Scientist: This site on a bacterial DUF5619 domain-containing protein mixes aromatic and aliphatic side chains with charges of both signs. A binder has to cover the greasy parts without stranding a charge away from water.

The target is: MTQQNHIKIQVDDKNLDFIQAKDIAKQKAKTICADPMLLSWYQGKTGESYPKFECGSRDKPPWVVFAEARGGDLVIDINQGEFIFMYLSLP

The starting nanobody, numbered sequentially rather than by an antibody scheme, is: QVQLQESGGGLVQSGGSLRLSCAASRNISDFNEMGWYRQAPGNQRELVASIFGGGYTAYVDSVKGRFTISRDIAENTVYLQMNSLNPEDTAVYYCKGDGLDRGRPAAYWGKGTQVTVSS

Predicted complex (target, then binder):
């Protein structure tokens, strides 16, 4: 059973790009666990994600299925889905 | 046990180019993300560029248009082509690989290679 911690962040930056968002998400994740590992991500403005495909993804995006299958338990959601990063928190 | 070994650093004049290589001891397709980081004296180590398992690349603004991250899966090597170098690019450059090893998170760092850009 995977328990998820969903953290929503508002960033007021019209020029926020993927690398800046990733850094913000990681810094937030590090306030919750010592060594978060990024499993998957999604960019709402472009539709880009990692991964783009995952076996067993029927009613969920592949980047969600991928992270959940690997124990992903921390979600950082920036600007209501503009960027979403899914992490595995280390014990 | 994964080993990452950087090479290609050195001294170069402003405006010059260098190509960094990061050779891995196992298939780089096993990493979710590989990236180049750099650390100048007195600063925190910062991400420069990333490449993800699907081939997606991303760069910090200060290097966009000048640096290109790429990989050769057959050679188990990730590259950083650095063009139009300036003194602010002077740093130790590190290769990093992130992934799951037998279901557990694992991150691997190289020992770093010095890049010095003279004015």
């Amino acid at each position: 059973m995977t328990q998820q911690n969903h953290i929503k962040i508002q960033v007021d930056d019209k020029n926020l790009d993927f690398i800046q968002a990733k850094d913000i998400a990681k810094q937030k994740a590090k306030t919750i666990c010592a060594d978060p590992m990024l499993l998957s991500w999604y960019q709402g403005k472009t539709g880009e994600s990692y991964p783009k495909f995952e076996c067993g993804s029927r009613d969920k995006p592949p980047w969600v299925v991928f992270a959940e299958a690997r124990g992903g338990d921390l979600v950082i959601d920036i600007n209501q889905g503009e960027f979403i990063f899914m992490y595995l928190s280390l014990p | 046990q994964v080993q990452l070994q950087e090479s290609g650093g050195g001294l170069v004049q402003s405006g010059g180019s260098l190509r960094l290589s990061c050779a891995a001891s196992r298939n780089i397709s096993d990493f979710n993300e590989m990236g180049w980081y750099r650390q100048a004296p007195g600063n925190q180590r910062e991400l420069v560029a990333s490449i993800f398992g699907g081939g997606y690349t991303a760069y910090v603004d200060s290097v966009k248009g000048r640096f290109t991250i790429s990989r050769d899966i057959a050679e188990n090597t990730v590259y950083l082509q650095m063009n139009s170098l300036n003194p602010e690019d002077t740093a130790v450059y590190y290769c990093k690989g992130d992934g799951l090893d037998r279901g557990r998170p694992a991150a691997y760092w190289g020992k770093g290679t010095q890049v010095t850009v003279s004015s």

Colleague: The structures and effects here are all model predictions, untested by experiment. Each mutant is compared with the parent, meaning the best design so far.

Scientist: The binder's Phe52, in CDR2, lies against the target's Phe18, Lys22, Leu38, Trp41 and Tyr50. How does predicted affinity change with F52W?

Colleague: Predicted affinity rises, and this mutant becomes the parent. Trp52 meets the same residues, so its broader ring probably covers this largely nonpolar patch more fully.

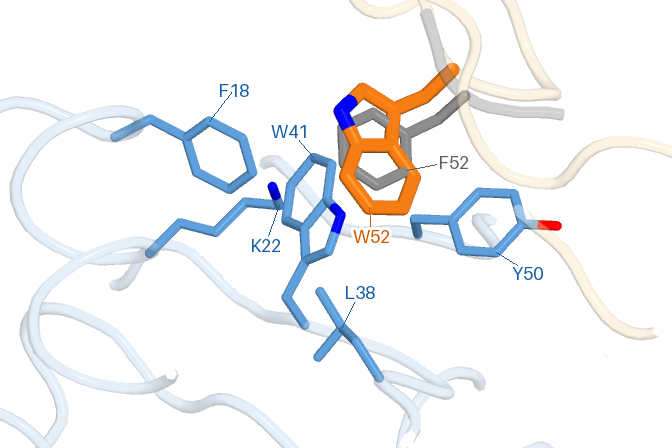
F52W, with the old side chain gray, the new one orange, and the target's Phe18, Lys22, Leu38, Trp41 and Tyr50 blue. Throughout, dashed lines are the polar contacts of just the one model drawn; some don't hold up in repeat predictions, and the text doesn't count them.

Scientist: Next door, Gly53 only grazes the target's Tyr50. Is binding better after G53K, or not?

Colleague: It's predicted to be far worse, and no reliable binding pose emerges. There may be no room for a long, charged side chain.

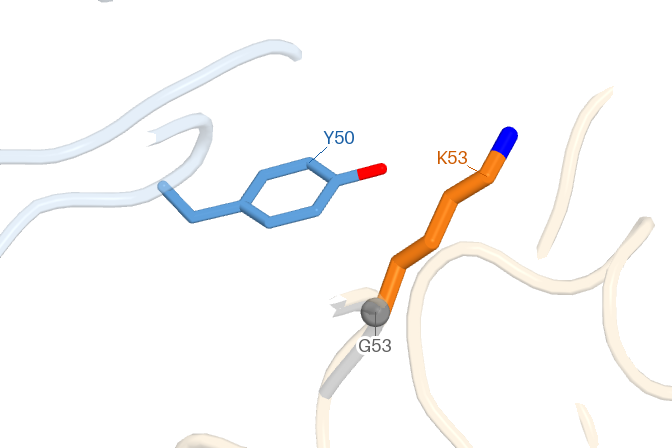
G53K, overlaid on the parent's pose near the target's Tyr50.

Scientist: Tyr56, also in CDR2, rests on the target's Phe18, Trp41 and Glu48 and hydrogen-bonds to its Gln43. Tell me whether Y56F affects binding.

Colleague: It seems to: predicted binding improves, and the mutation is kept. Phe56 loses the hydrogen bond but touches all the same residues. Perhaps that bond never repaid the cost of taking the hydroxyl out of water.

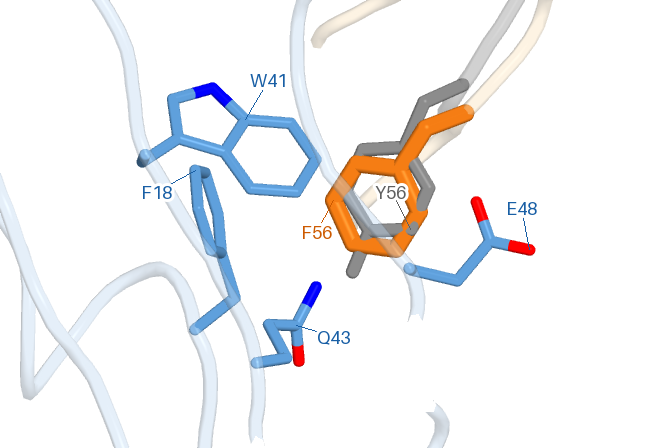
Y56F beside the target's Phe18, Trp41, Gln43 and Glu48.

Scientist: Back to Gly53, at the edge of the target's Tyr50. Is the G53H mutant worse than the parent?

Colleague: Yes, it is predicted to be much worse, although His53 does sit against Tyr50. Taken with lysine, this suggests the loop needs glycine's small size or backbone freedom.

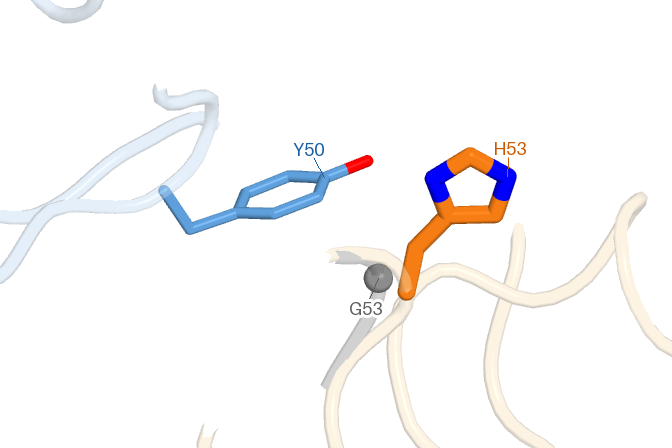
G53H next to the target's Tyr50.

Scientist: Ala58 in CDR2 touches the target's Ile19. Does A58W bring stronger binding?

Colleague: No, predicted binding weakens sharply. Trp58 still meets Ile19, but the binder's Trp52 leaves the target's Leu38, and its framework Asp61 and Lys64 both part from the target's Asp17, breaking the Lys64 salt bridge. The bulk probably shifts the binder.

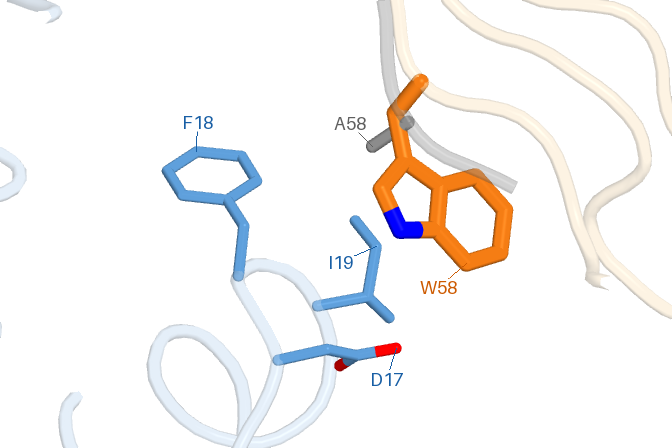
A58W with the target's Asp17, Phe18 and Ile19.

Scientist: In CDR3, Leu100 contacts the target's Met37. What happens to binding with L100F?

Colleague: Predicted binding stays about the same, so leucine remains. Phe100 reaches the target's Leu39 as well as Met37, but either hydrophobic side chain appears to serve.

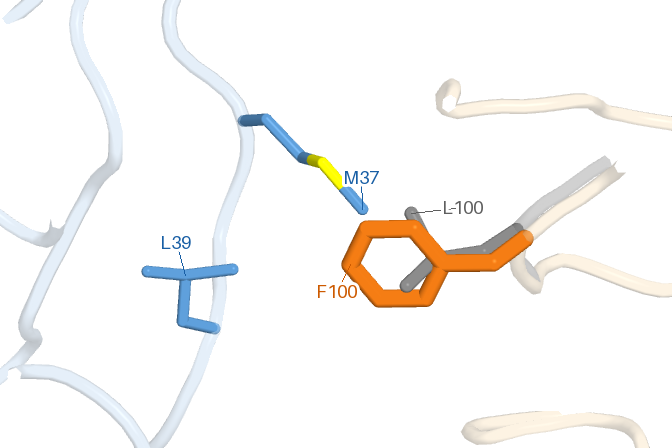
L100F beside the target's Met37 and Leu39.

Scientist: Glu33 in CDR1 forms a salt bridge with the target's Lys22. Describe the effect of E33M on affinity.

Colleague: Predicted affinity falls steeply, and the complex has no dependable pose. Methionine has similar reach but no charge, which presumably leaves Lys22 without its partner.

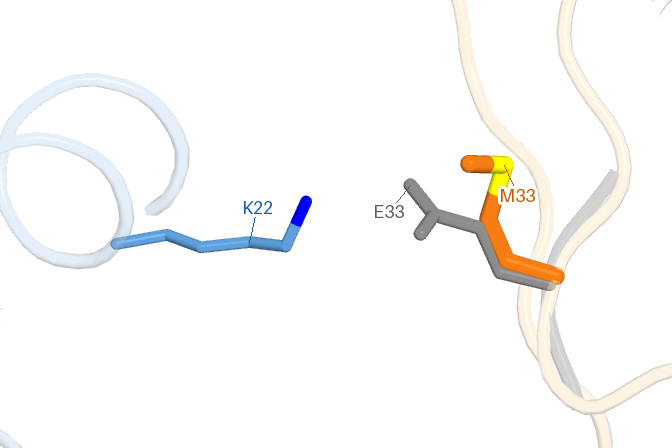
E33M, overlaid on the parent's pose beside the target's Lys22.

Scientist: E33D keeps the negative charge that faces the target's Lys22. Is binding better, or not?

Colleague: It's far worse in the prediction, again with no clear pose. Aspartate is one methylene shorter, so the salt bridge seems to need reach as well as charge.

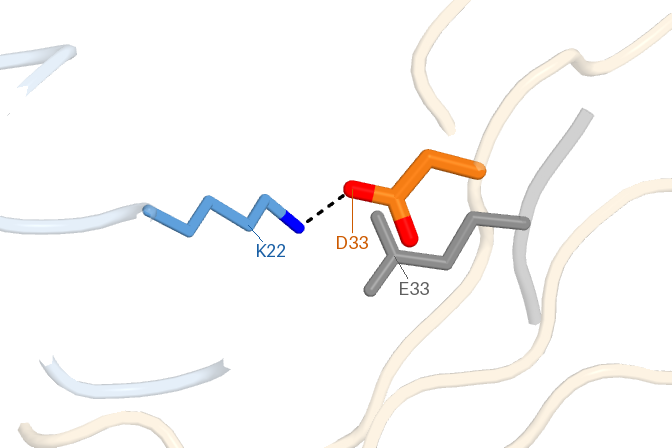
E33D and the target's Lys22.

Scientist: A58G removes the methyl group that touches the target's Ile19. Does that affect binding?

Colleague: It seems to: modelled binding weakens greatly, and the binder's placement becomes uncertain. Glycine may leave a gap, loosen the backbone, or both.

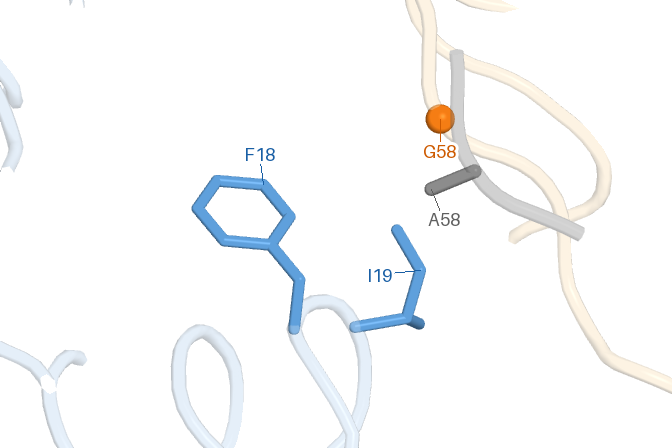
A58G near the target's Phe18 and Ile19.

Scientist: Asn32 in CDR1 leans on the target's Tyr50 and hydrogen-bonds to it. Is the N32L mutant worse than the parent?

Colleague: No, it is predicted to be better, and it becomes the parent. Leu32 nestles against the target's Leu39, Tyr50 and Phe66, while the binder's Trp52 loses touch with the target's Lys22. Covering that hydrophobic cluster probably outweighs the lost hydrogen bond.

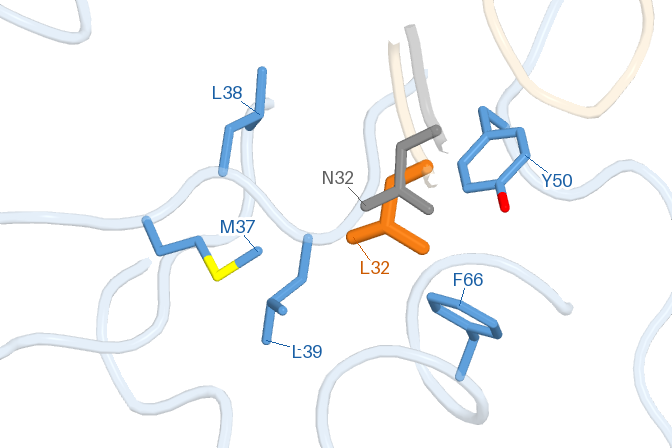
N32L among the target's Met37, Leu38, Leu39, Tyr50 and Phe66.

Scientist: Gly55 in CDR2 has no lasting contact with the target. Does G55D strengthen binding?

Colleague: No, predicted binding roughly matches the parent's, and the mutation is set aside. Asp55 finds no steady partner either, and likely faces water.

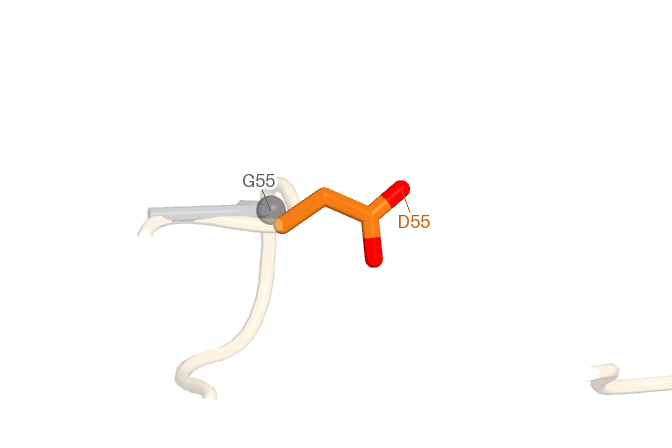
G55D, with no target residue close enough to be drawn.

Scientist: Now take E33Q, A58K, Y59I and L100P together. In the parent, Glu33 pairs with the target's Lys22, Ala58 touches its Phe18 and Ile19, Tyr59 brushes its Ile19, and Leu100 lies on its Met37, Leu39 and Arg70. What happens to binding?

Colleague: Predicted binding decreases drastically, with no trustworthy pose. No single mutation can be blamed, though losing Glu33's charge and enlarging Ala58 both echo earlier setbacks. Proline could also distort CDR3.

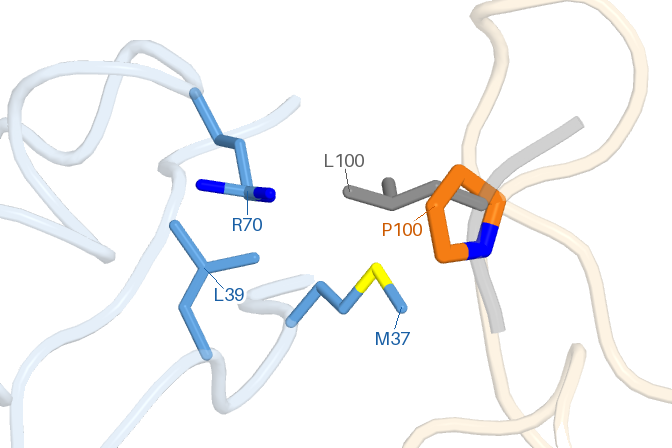
L100P from this mutant, overlaid on the parent's pose near the target's Met37, Leu39 and Arg70.

Scientist: Phe56 sits against the target's Phe18, Trp41, Gln43 and Glu48. How does affinity change with F56R?

Colleague: Predicted affinity plunges, and no convincing pose forms. Arginine might in principle pair with Glu48, but that apparently cannot replace a phenyl ring among the target's aromatics.

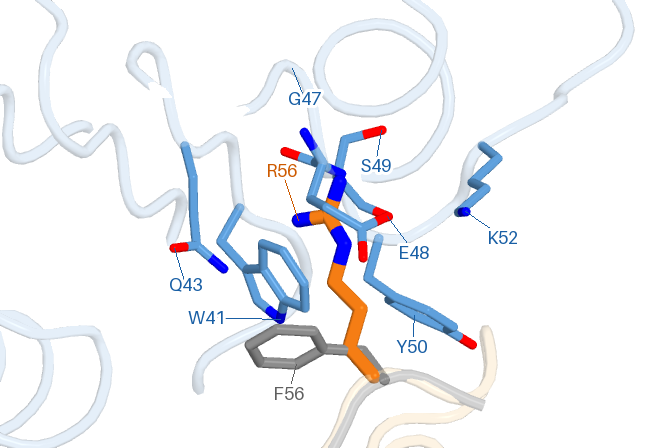
F56R, overlaid on the parent's pose near the target's Trp41, Gln43, Glu48 and Tyr50.

Scientist: A58F offers a ring to the target's Phe18 and Ile19, where Ala58 now rests. Is binding better, or not?

Colleague: It's computed to be far worse, without a settled pose. As with tryptophan, the space seems too tight, however well the hydrophobic chemistry matches.

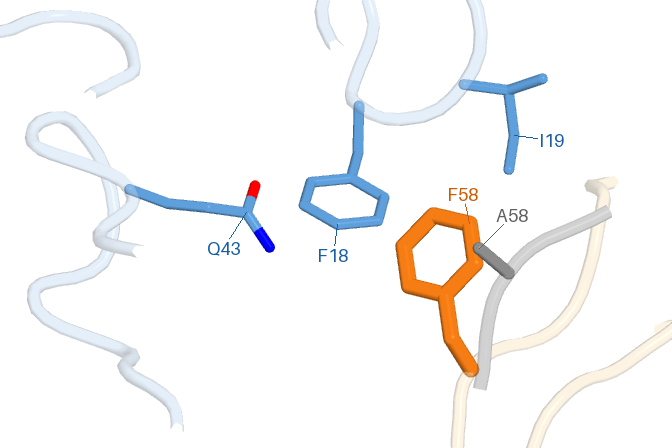
A58F with the target's Phe18, Ile19 and Gln43.

Scientist: F56D swaps the ring lying by the target's Phe18, Trp41, Gln43 and Glu48 for an acid. Tell me whether that affects binding.

Colleague: It seems to: predicted binding weakens severely, and the pose is unresolved. Aspartate may repel Glu48, but since arginine also fares badly, the missing ring is the likelier common cause.

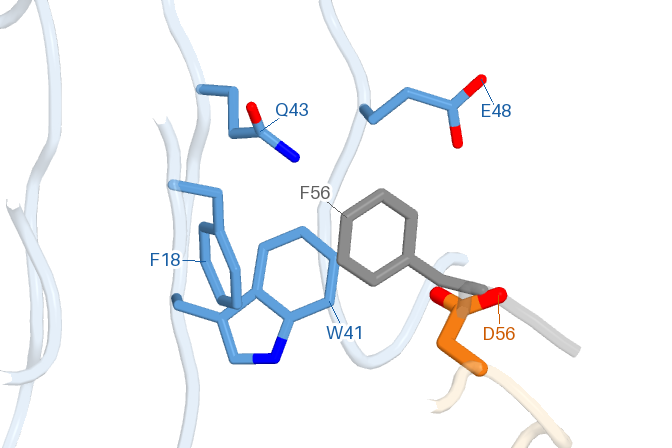
F56D beside the target's Phe18, Trp41, Gln43 and Glu48.

Scientist: Consider G53R, F56W, L100K and P105E together. Gly53 skims the target's Tyr50, and Phe56 has the partners just named. In CDR3, Leu100 contacts the target's Met37, Leu39 and Arg70, and Pro105 its Met37, Leu88 and Leu90. Is this mutant worse than the parent?

Colleague: Yes, far worse by prediction, with no credible pose. It replaces a sensitive glycine and puts charges onto largely hydrophobic surface, either of which could hurt. It doesn't tell us how Trp56 would fare alone.

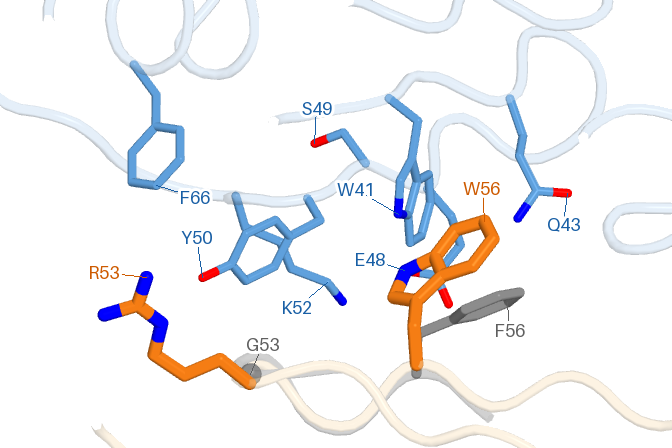
F56W and G53R, overlaid on the parent's pose near the target's Trp41, Glu48, Tyr50 and Phe66.

Scientist: A58T makes a smaller change to the alanine against the target's Phe18 and Ile19. Does it bring stronger binding?

Colleague: No, predicted binding is much weaker. Thr58 keeps both contacts, but the binder's Phe56 loses the target's Gln43, and the bridge from its Lys64 to the target's Asp17 breaks. Even a small, branched, polar side chain seems to disturb the fit.

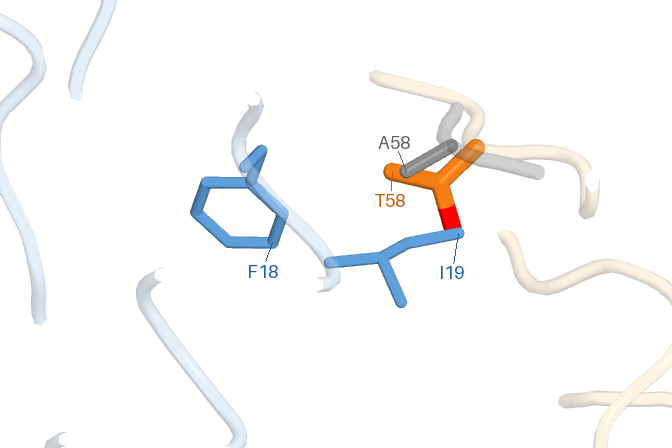
A58T against the target's Phe18 and Ile19.

Scientist: In the current parent, Trp52 contacts the target's Leu38, Trp41 and Tyr50. What happens if W52F restores the original residue?

Colleague: Predicted binding decreases, so tryptophan stays. Phe52 keeps those partners and adds the target's Phe18 and Lys22. Elsewhere, the binder's Asp98 gains the target's Met37 as Leu100 loses it, and Phe56 slips off the target's Gln43. The contacts alone don't explain the drop, but both comparisons favor the larger ring.

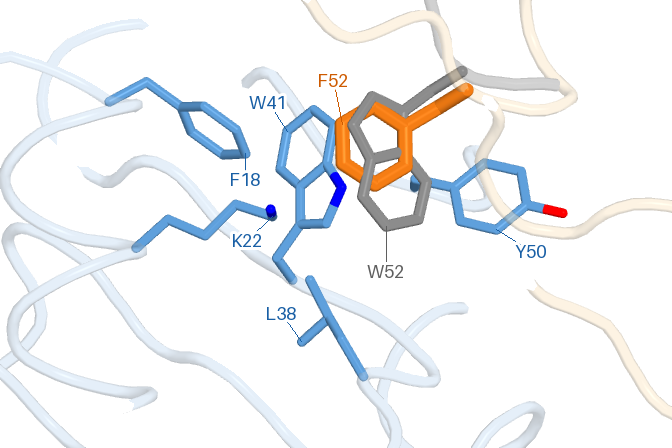
W52F with the target's Phe18, Lys22, Leu38, Trp41 and Tyr50.

Scientist: Take G54E and G55D in CDR2 with G99L and A107S in CDR3. Gly54 grazes the target's Tyr50 and Gly99 its Met37, while Gly55 and Ala107 have no steady partner. How does affinity change?

Colleague: Predicted affinity rises, and all four are kept. Asp55 forms a salt bridge with the target's Lys52, Glu54 makes no lasting contact, and Leu99 and Ser107 just brush the target's Met37. The binder's Asp98 again replaces Leu100 on Met37, and Phe56 loses the target's Gln43. The new bridge may help, but G55D alone made little difference, so credit belongs to the set.

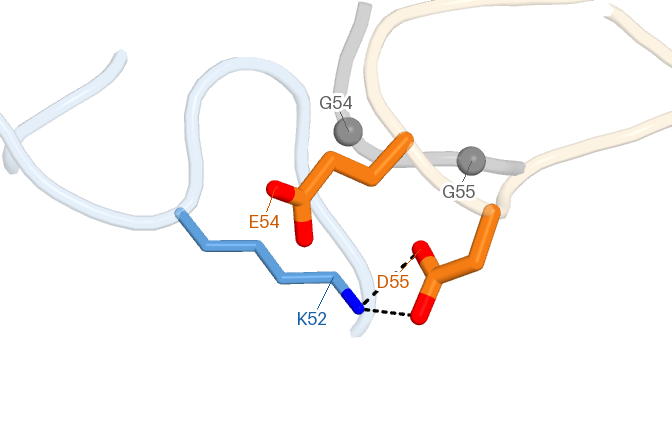
G55D and G54E near the target's Lys52.

Scientist: Which design comes out best overall?

Colleague: That last mutant, carrying N32L, F52W, G54E, G55D, Y56F, G99L and A107S. It is predicted to bind far better than the starting nanobody, with a confidently modelled interface.

Its sequence is: QVQLQESGGGLVQSGGSLRLSCAASRNISDFLEMGWYRQAPGNQRELVASIWGEDFTAYVDSVKGRFTISRDIAENTVYLQMNSLNPEDTAVYYCKGDLLDRGRPASYWGKGTQVTVSS

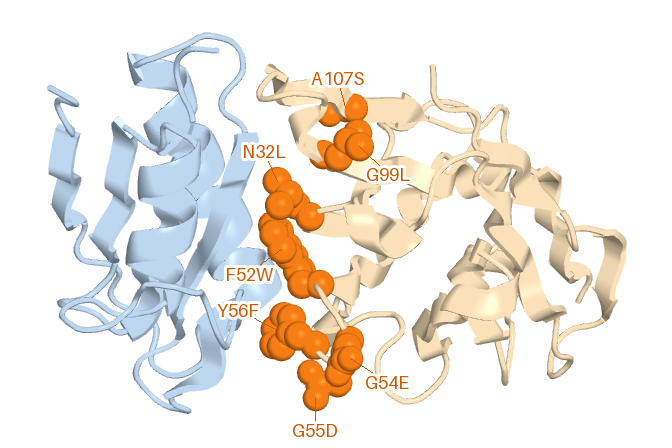
The whole final complex, with the target pale blue, the binder pale orange, and side chains that differ from the start as orange spheres.

Scientist: So what does this target want from a binder?

Colleague: The predictions favor a hydrophobic core: Trp52 on the target's Leu38, Trp41 and Tyr50, Phe56 on its Phe18, Trp41 and Glu48, and Leu32 on its Met37, Leu39, Tyr50 and Phe66. In CDR3, leucine or phenylalanine serves at position 100, and Pro105 covers the target's Met37 and Leu88, though it was never changed alone.

They also favor glutamate at binder position 33, with the charge and length to meet the target's Lys22. Salt bridges from the binder's Asp55 and Lys64 to the target's Lys52 and Asp17 are present, but their individual worth is less clear.

Keep the binder's Gly53 and Ala58, where every replacement tried is predicted to bind far worse, and avoid a charge at position 56. Extra bulk appears to pay only where this surface has room for it.